# Reading a Minibinder Interface on a HIT Domain Protein

The starting design was a 77-residue helical minibinder, modelled against a HIT domain-containing protein from Lactobacillaceae.

Target sequence, possibly one domain of the protein: MCIFCQIIKKEISSRKIWEDKQTLVILDTAQDMNYHLLVLPKKHIANIMECNDETLSHLTKVIRSLAQTFLNQGFAGINLLNANGKTAGQSVEHLHFHLLLRQANDGINAWPKLPGSTISLDETYANLKINDRDVR

Starting binder: SNYGVNLTPEQEARMDRNVDRDVATIREKEPDADPEKLADFIRDQRYLYVRYAGDPDKEFTEKQLEEIADDFIEETQ

The predicted pose of the binder on its target:
């Protein structure tokens, strides 16, 4: 049962900020900060790894346009967050981007301190091997 | 996880009853489902529903409960 699909089908109400054929932009209902938006495809796509090129390009163009618009309206900055997989904090298995509209001195920490690495840069480098064909 | 949802004690008591009812309904057709794990899964789904729909007292339809059961079985395979 996908909550975002139910919102797209209008089975659950939402506060739409913007919409086109492929994309829905709504307010997140968490009320954890001022101006917390969600940008999501209307098609059910679980995560960014399952998203095809056309949809990914369209989503990012919408995000860019929204960010430009809101900055021109006087917002002080934009955070774009995306989690893929339960361990990364993805609670709904429908691809979505958090768009946080920042204001000066808003008290929000969208970039938390991480606990530090337990392995060296050389070990990290040796463990990560990517071939040209792995990135298409 | 409660997804930042804050329920009153009365609402929590109703949540507990709704979860117990949903567990019983699903287990009529899925008797092998672990009742404690199923309850945890349903509670998670209900808190998520409250976060986005705002209705802590939603009565899931039979079809929605079947979808929840299918999701639970897939996740626990």
């Amino acid at each position: 049962m996908c909550i975002f699909c139910q919102i797209i089908k209008k089975e659950i109400s939402s506060r739409k900020i913007w919409e086109d054929k492929q994309t829905l932009v709504i307010l997140d209902t968490a009320q954890d900060m001022n101006y917390h938006l969600l940008v999501l495809p209307k098609k059910h796509i679980a995560n960014i790894m399952e998203c095809n090129d056309e949809t990914l390009s369209h989503l990012t163009k919408v995000i860019r346009s929204l960010a430009q618009t809101f900055l021109n309206q006087g917002f002080a900055g934009i955070n774009l967050l995306n989690a893929n997989g339960k361990t990364a904090g993805q609670s709904v298995e429908h691809l979505h981007f958090h768009l946080l509209l920042r204001q000066a001195n808003d008290g929000i920490n969208a970039w938390p301190k991480l606990p530090g690495s337990t392995i060296s840069l050389d070990e990290t480098y040796a463990n990560l091997k990517i071939n040209d064909r792995d990135v298409r | 996880s409660n997804y930042g949802v804050n329920l009153t004690p009365e609402q929590e008591a109703r949540m507990d009853r709704n979860v117990d009812r949903d567990v019983a309904t699903i287990r009529e057709k899925e008797p092998d489902a672990d009742p404690e794990k199923l309850a945890d899964f349903i509670r998670d789904q209900r808190y998520l529903y409250v976060r986005y729909a705002g209705d802590p007292d939603k009565e899931f339809t039979e079809k929605q409960l079947e979808e929840i059961a299918d999701d639970f079985i897939e996740e626990t395979q």

The binder's second helix lay across a hydrophobic patch, with Y49 against target I3 and I12, and Y52 against target I3, F4 and L38. Binder L48 met target S91 and V92, while binder R51 formed a salt bridge with target D28. The third helix reached target M1 and K86.

The structures and the changes in binding all came from a computational model that assessed predicted interfaces, and none was measured. Each trial began from the best design so far, and its mutations were kept only if they improved on it.

## Trial 1: Y49N/K58Y/Q64E

Introducing Y49N/K58Y/Q64E into the binder lowered its predicted affinity. Binder Y49 had covered target I3 and I12, and binder Q64 had rested against target M1, while binder K58 had no steady partner. The variant could not be placed reliably. A small, polar asparagine plausibly covered the isoleucines poorly, though its effect was not isolated.

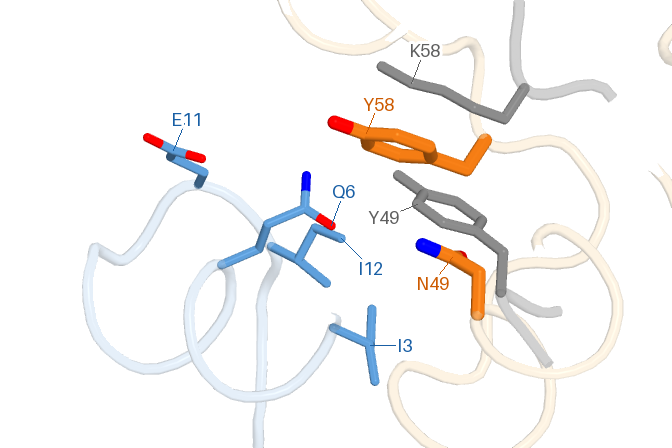
Y49N and K58Y near target I3, Q6 and I12, with old side chains gray, new ones orange and target residues blue. Only one of the repeated predictions is pictured each time, with dashes for its possible hydrogen bonds; a bond that most other predictions lack is treated as absent in the text.

## Trial 2: N18L/A53D

Per the model, N18L/A53D probably impaired recognition of the target severely. Binder A53, in the loop after the second helix, had touched target I12, whereas N18, in the first helix, had made no lasting contact. With no dependable structure for the variant, the loss could not be assigned to either mutation.

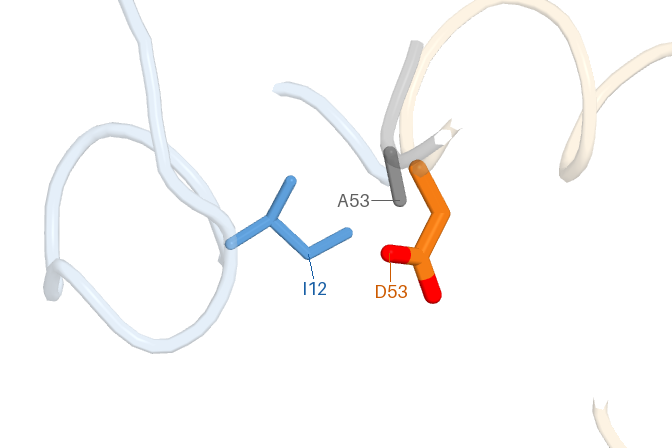
A53D beside target I12.

## Trial 3: E67A/D71R/E75A

The E67A/D71R/E75A variant greatly reduced predicted binding. On the binder's third helix, E67 had grazed target M1, D71 had hydrogen-bonded to that residue's backbone, and E75 had paired with target K86. The new arrangement was uncertain, but removing these acids and adding an arginine probably suited neither the target's amino terminus nor its lysine.

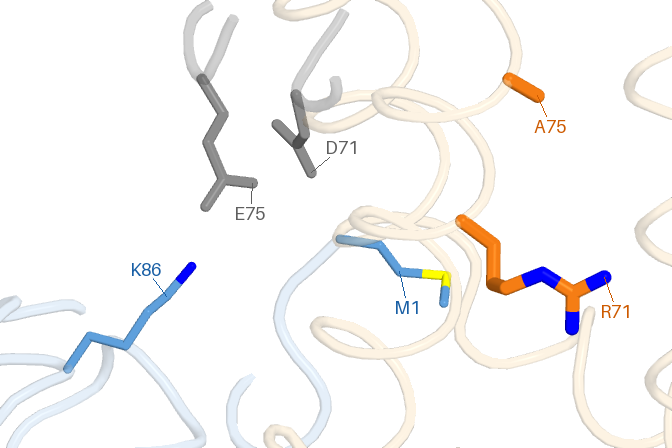
D71R and E75A overlaid on the earlier pose, with target M1 and K86.

## Trial 4: Y49W/A53D

The modelled complex bearing Y49W/A53D was likely looser than with the best design so far. Both original binder residues had contacted target I12, and the tyrosine also target I3. The mutations added bulk and charge there, but the model settled on no clear binding mode, leaving the cause open.

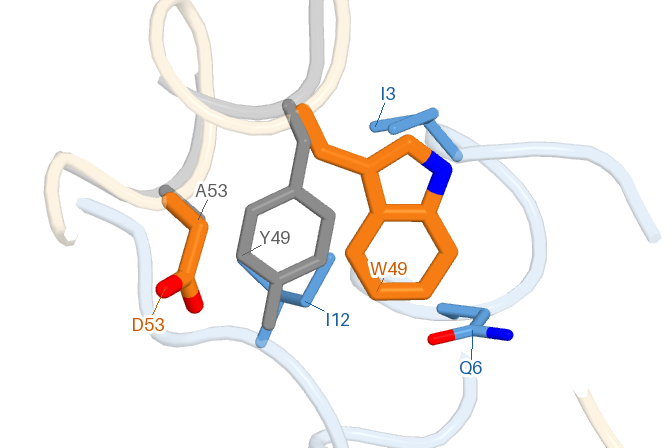
Y49W and A53D near target I3, Q6 and I12.

## Trial 5: R51A/F60L

Introducing R51A/F60L lowered the binder's computed affinity. Binder R51 had formed the salt bridge to target D28, hydrogen-bonded to the backbone of target T29 and leaned on target A30. Binder F60, in a loop, had met target M1. The variant's placement was unresolved, but alanine could not supply arginine's polar interactions, which probably contributed.

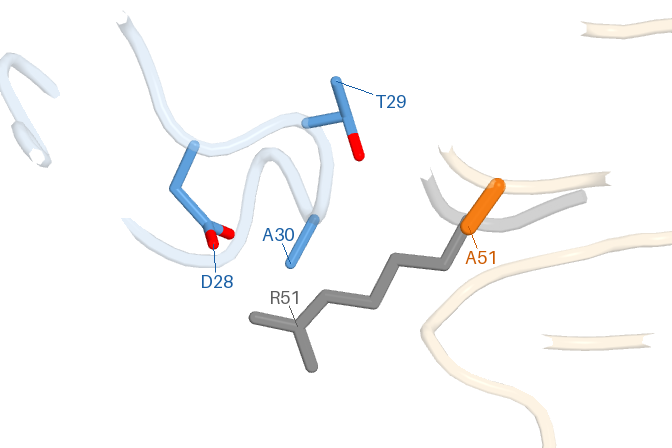
R51A beside target D28, T29 and A30.

## Trial 6: Y49W/A53D/K58A

Per the model, Y49W/A53D/K58A probably enhanced recognition greatly, and all three mutations were carried forward. The larger ring of binder W49 kept target I3 and I12 and also reached M1 and Q6. Binder position 53 exchanged target I12 for T29. New hydrogen bonds joined binder Q45 to the backbone of target M1, and binder R51 to target T29.

Only K58A separated this variant from trial 4, so it made the difference in this background, although neither lysine nor alanine there contacted the target steadily. Removing the lysine may have let the loop or its neighbours settle differently, but the contacts did not show how.

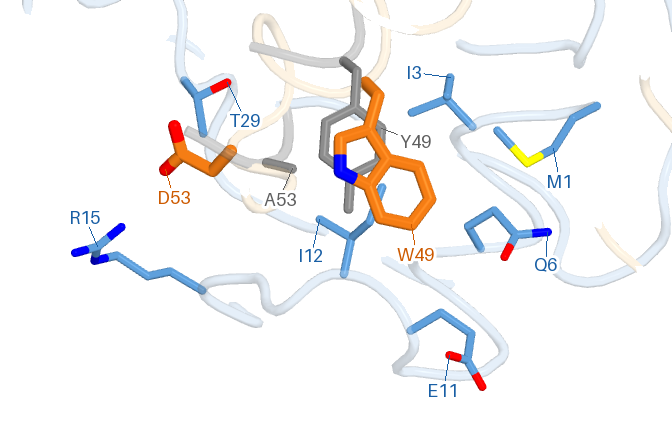
Y49W and A53D among target M1, I3, Q6, I12, R15 and T29.

## Trial 7: R51K/D53F

Relative to the new best design, R51K/D53F sharply reduced predicted binding. Binder R51 had engaged target D28, T29 and A30, with binder D53 also against T29. No trustworthy pose emerged. Lysine kept the charge but may have lacked arginine's reach and hydrogen-bonding geometry, while phenylalanine put a bulky ring in place of a small acid.

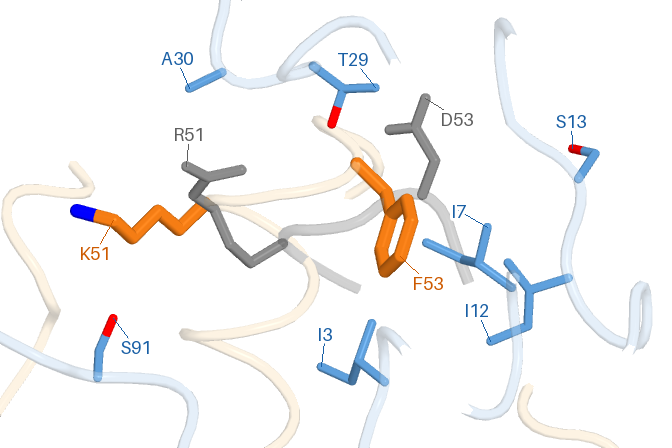
R51K and D53F near target I12, S13, T29 and A30.

## Trial 8: Y52L/D53E

With Y52L/D53E, the predicted complex was likely much looser. Binder Y52 had nestled against target I3, F4 and V92, and binder D53 against target T29. The new contacts could not be established. Leucine perhaps filled the hydrophobic site less well than an aromatic ring, and the longer glutamate may have added strain.

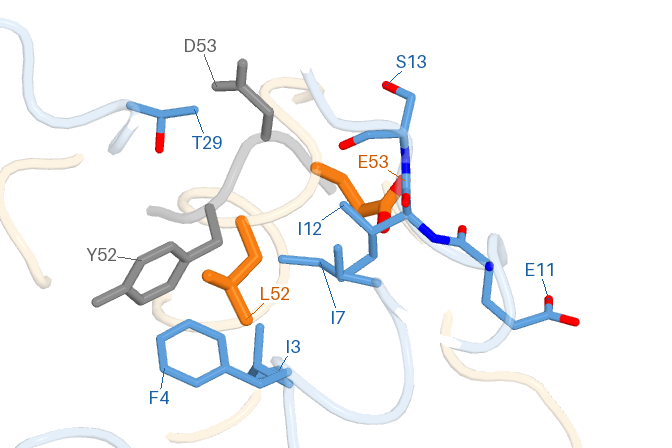
Y52L and D53E overlaid on the earlier pose, with target I3, F4, I12 and T29.

## Trial 9: L38A/Q45I/W49A

Introducing L38A/Q45I/W49A into the binder's second helix greatly lowered its expected affinity. Binder A49 only skimmed target I3 and I12, and binder I45 traded the hydrogen bond to target M1 for faint contact. Binder position 38 stayed off the interface.

Elsewhere, binder D53 shifted from target T29 to I12 and S13, and binder R51 lost target A30 and a hydrogen bond to T29. Losing the tryptophan's broad surface plausibly unsettled these neighbours.

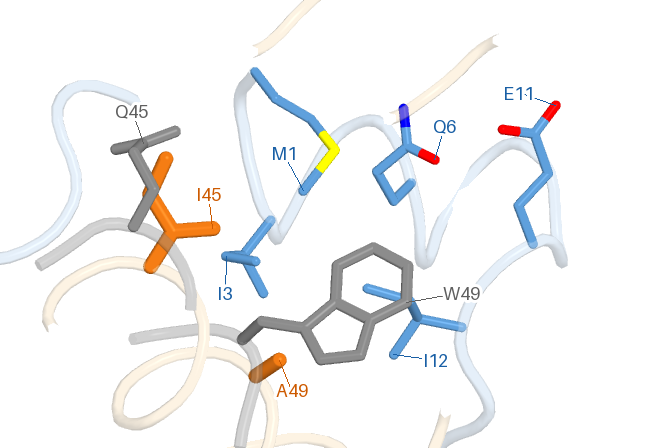
W49A and Q45I near target M1, I3, Q6 and I12.

## Trial 10: N18L/W49Y

According to the model, N18L/W49Y probably impaired recognition badly. Binder Y49 retained target I3 and I12 but gave up M1 and Q6, and binder Q45 lost its hydrogen bond to target M1. Binder position 18 remained without a steady partner, so the smaller ring was the likelier cause.

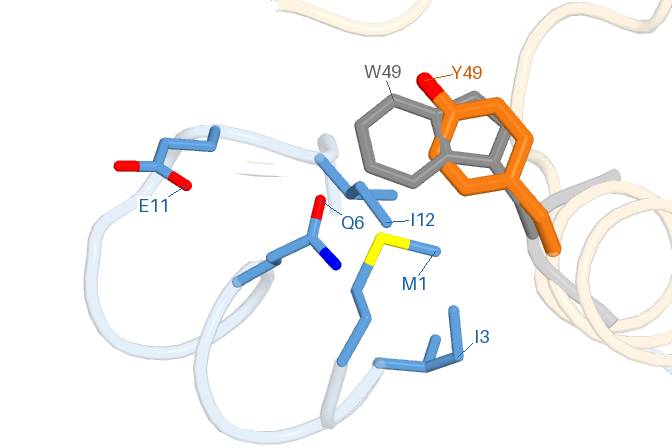
W49Y among target M1, I3, Q6 and I12.

## Trial 11: G54K/F60R/E67K

The G54K/F60R/E67K variant strongly reduced computed binding. Binder F60 and E67 had flanked target M1, and binder G54, in a loop, had brushed target I12. The model could not position the variant with confidence. Added positive charge probably made poor surroundings for the methionine and its amino terminus.

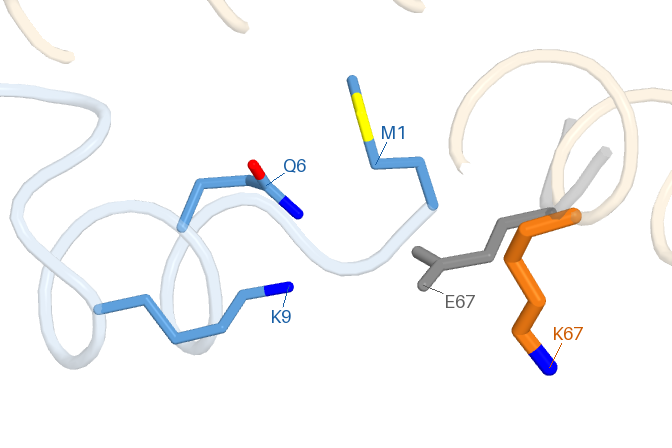
E67K overlaid on the earlier pose, with target M1, Q6 and K9.

## Trial 12: L48F/R51Y

The modelled complex bearing L48F/R51Y was likely far looser than with the best design so far. Binder L48 had fitted against target I3 and V92, and binder R51 had held the target's D28 to A30 loop. Although the resulting geometry was unclear, tyrosine could not preserve the salt bridge, and phenylalanine may have crowded the leucine's site.

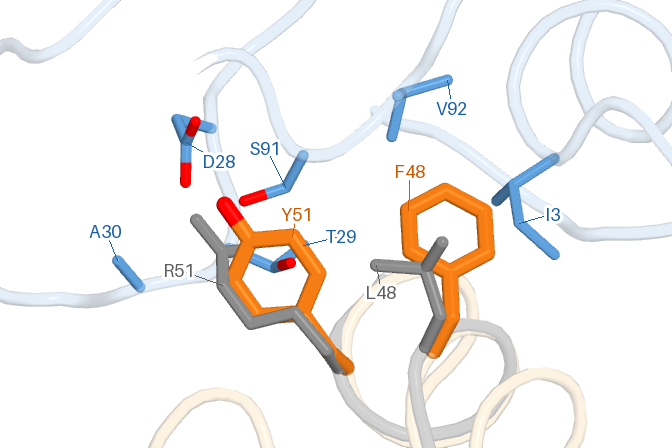
L48F and R51Y overlaid on the earlier pose, with target I3, D28, T29 and V92.

## Trial 13: L48F/Q64Y

Introducing L48F/Q64Y lowered predicted affinity steeply. Besides replacing the leucine next to target I3 and V92, it removed binder Q64, which had touched target M1 and hydrogen-bonded to target Q6. No reliable complex was obtained. A second loss involving L48F suggested a poor fit for the ring, though it was never tested alone.

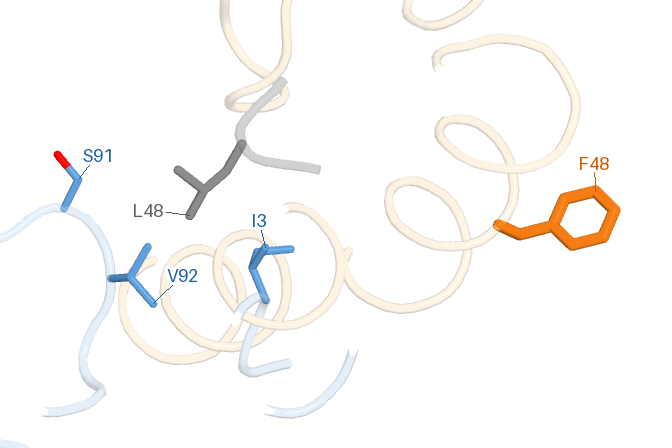
L48F overlaid on the earlier pose, with target I3, S91 and V92.

## Trial 14: N18L/Q45V

Per the model, N18L/Q45V probably enhanced recognition, and both mutations were carried forward. Binder V45 gave up glutamine's hydrogen bond to the backbone of target M1 and only lightly touched target M1 and I3. Binder position 18 still made no steady contact.

These contacts did not explain the gain. The hydrophobic replacements may have steadied the binder itself, but N18L had also appeared in losing variants, and neither mutation could be credited alone.

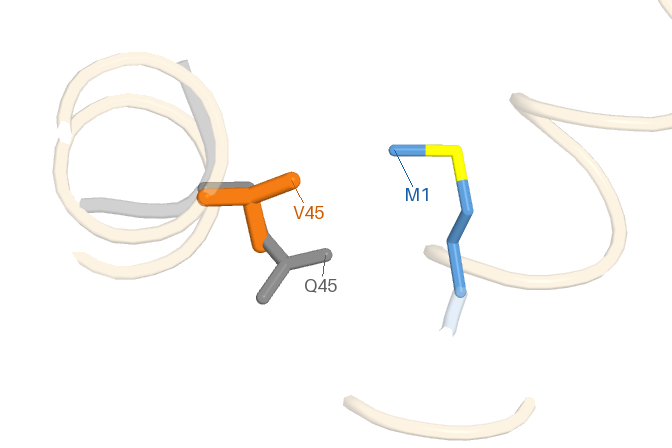
Q45V beside target M1.

## Trial 15: L48Q/W49F

Relative to the best design so far, L48Q/W49F greatly reduced predicted binding. Binder Q48 stayed against target I3 and V92 and gained a hydrogen bond to the backbone of target S91. Binder F49 kept target I3 and I12 but lost M1 and Q6, as tyrosine had. The new bond apparently could not offset a smaller ring and a polar group in hydrophobic surroundings.

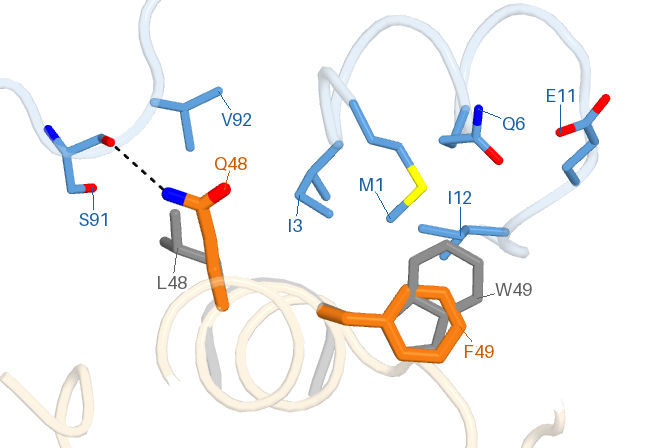
L48Q and W49F with target M1, I3, Q6, I12, S91 and V92.

## Trial 16: Y52W/E67Q/E75D

With Y52W/E67Q/E75D, the computed complex was likely looser. Binder W52 added target D28 and L38 to the tyrosine's contacts, and binder Q67 kept target M1. However, the shorter binder D75 lost the salt bridge to target K86, and binder L48 lost target S91. The broken bridge or crowding by tryptophan may have outweighed the extra contact.

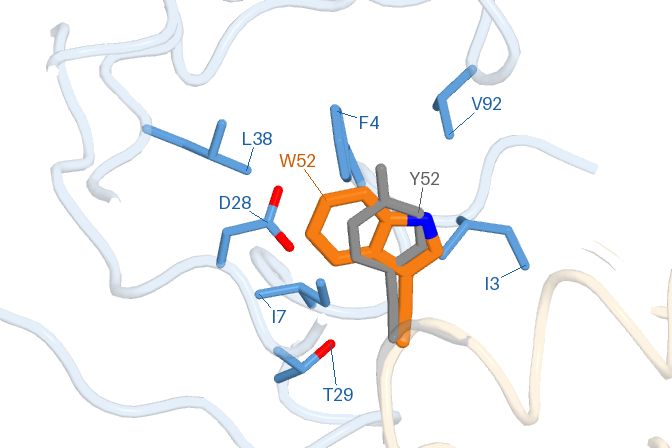
Y52W among target I3, F4, D28, L38 and V92.

## What the target favored

The best design overall came from trial 14. It carried N18L/Q45V/Y49W/A53D/K58A, had a confidently modelled interface and was predicted to bind far better than the start.

Final binder: SNYGVNLTPEQEARMDRLVDRDVATIREKEPDADPEKLADFIRDVRYLWVRYDGDPDAEFTEKQLEEIADDFIEETQ

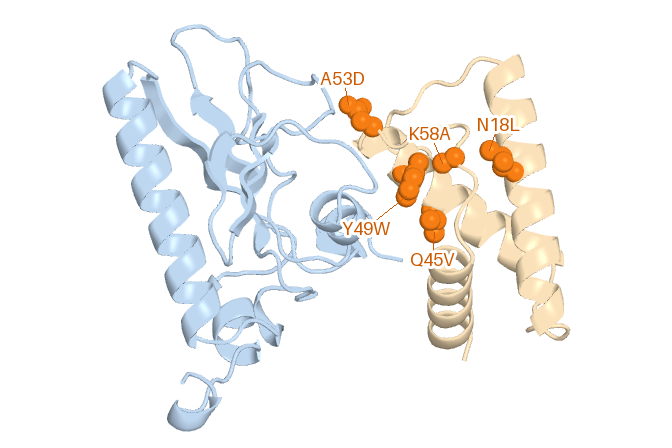
The final complex, with the target pale blue, the binder pale orange and side chains changed from the start as orange spheres.

The predictions favored a hydrophobic centre on the binder's second helix: leucine at 48 against target I3, S91 and V92, tryptophan at 49 spanning target M1, I3, Q6 and I12, and tyrosine at 52 against target I3, F4 and V92. Binder F60, Q64, E67 and I68 surrounded target M1, whose backbone bonded to binder D71.

Around that centre, they favored matched charges, pairing binder R51 with target D28, binder D53 with target R15, and binder E75 with target K86. The binder's W49/D53 pair helped only once alanine replaced K58, and L18 and V45 helped together, so positions with little contact also mattered.

The changes to avoid, inferred from combined mutations, were smaller residues at binder position 49, aromatic or polar ones at 48, replacement of R51 or Y52, a shortened or missing acid at 75, and positive charge near target M1.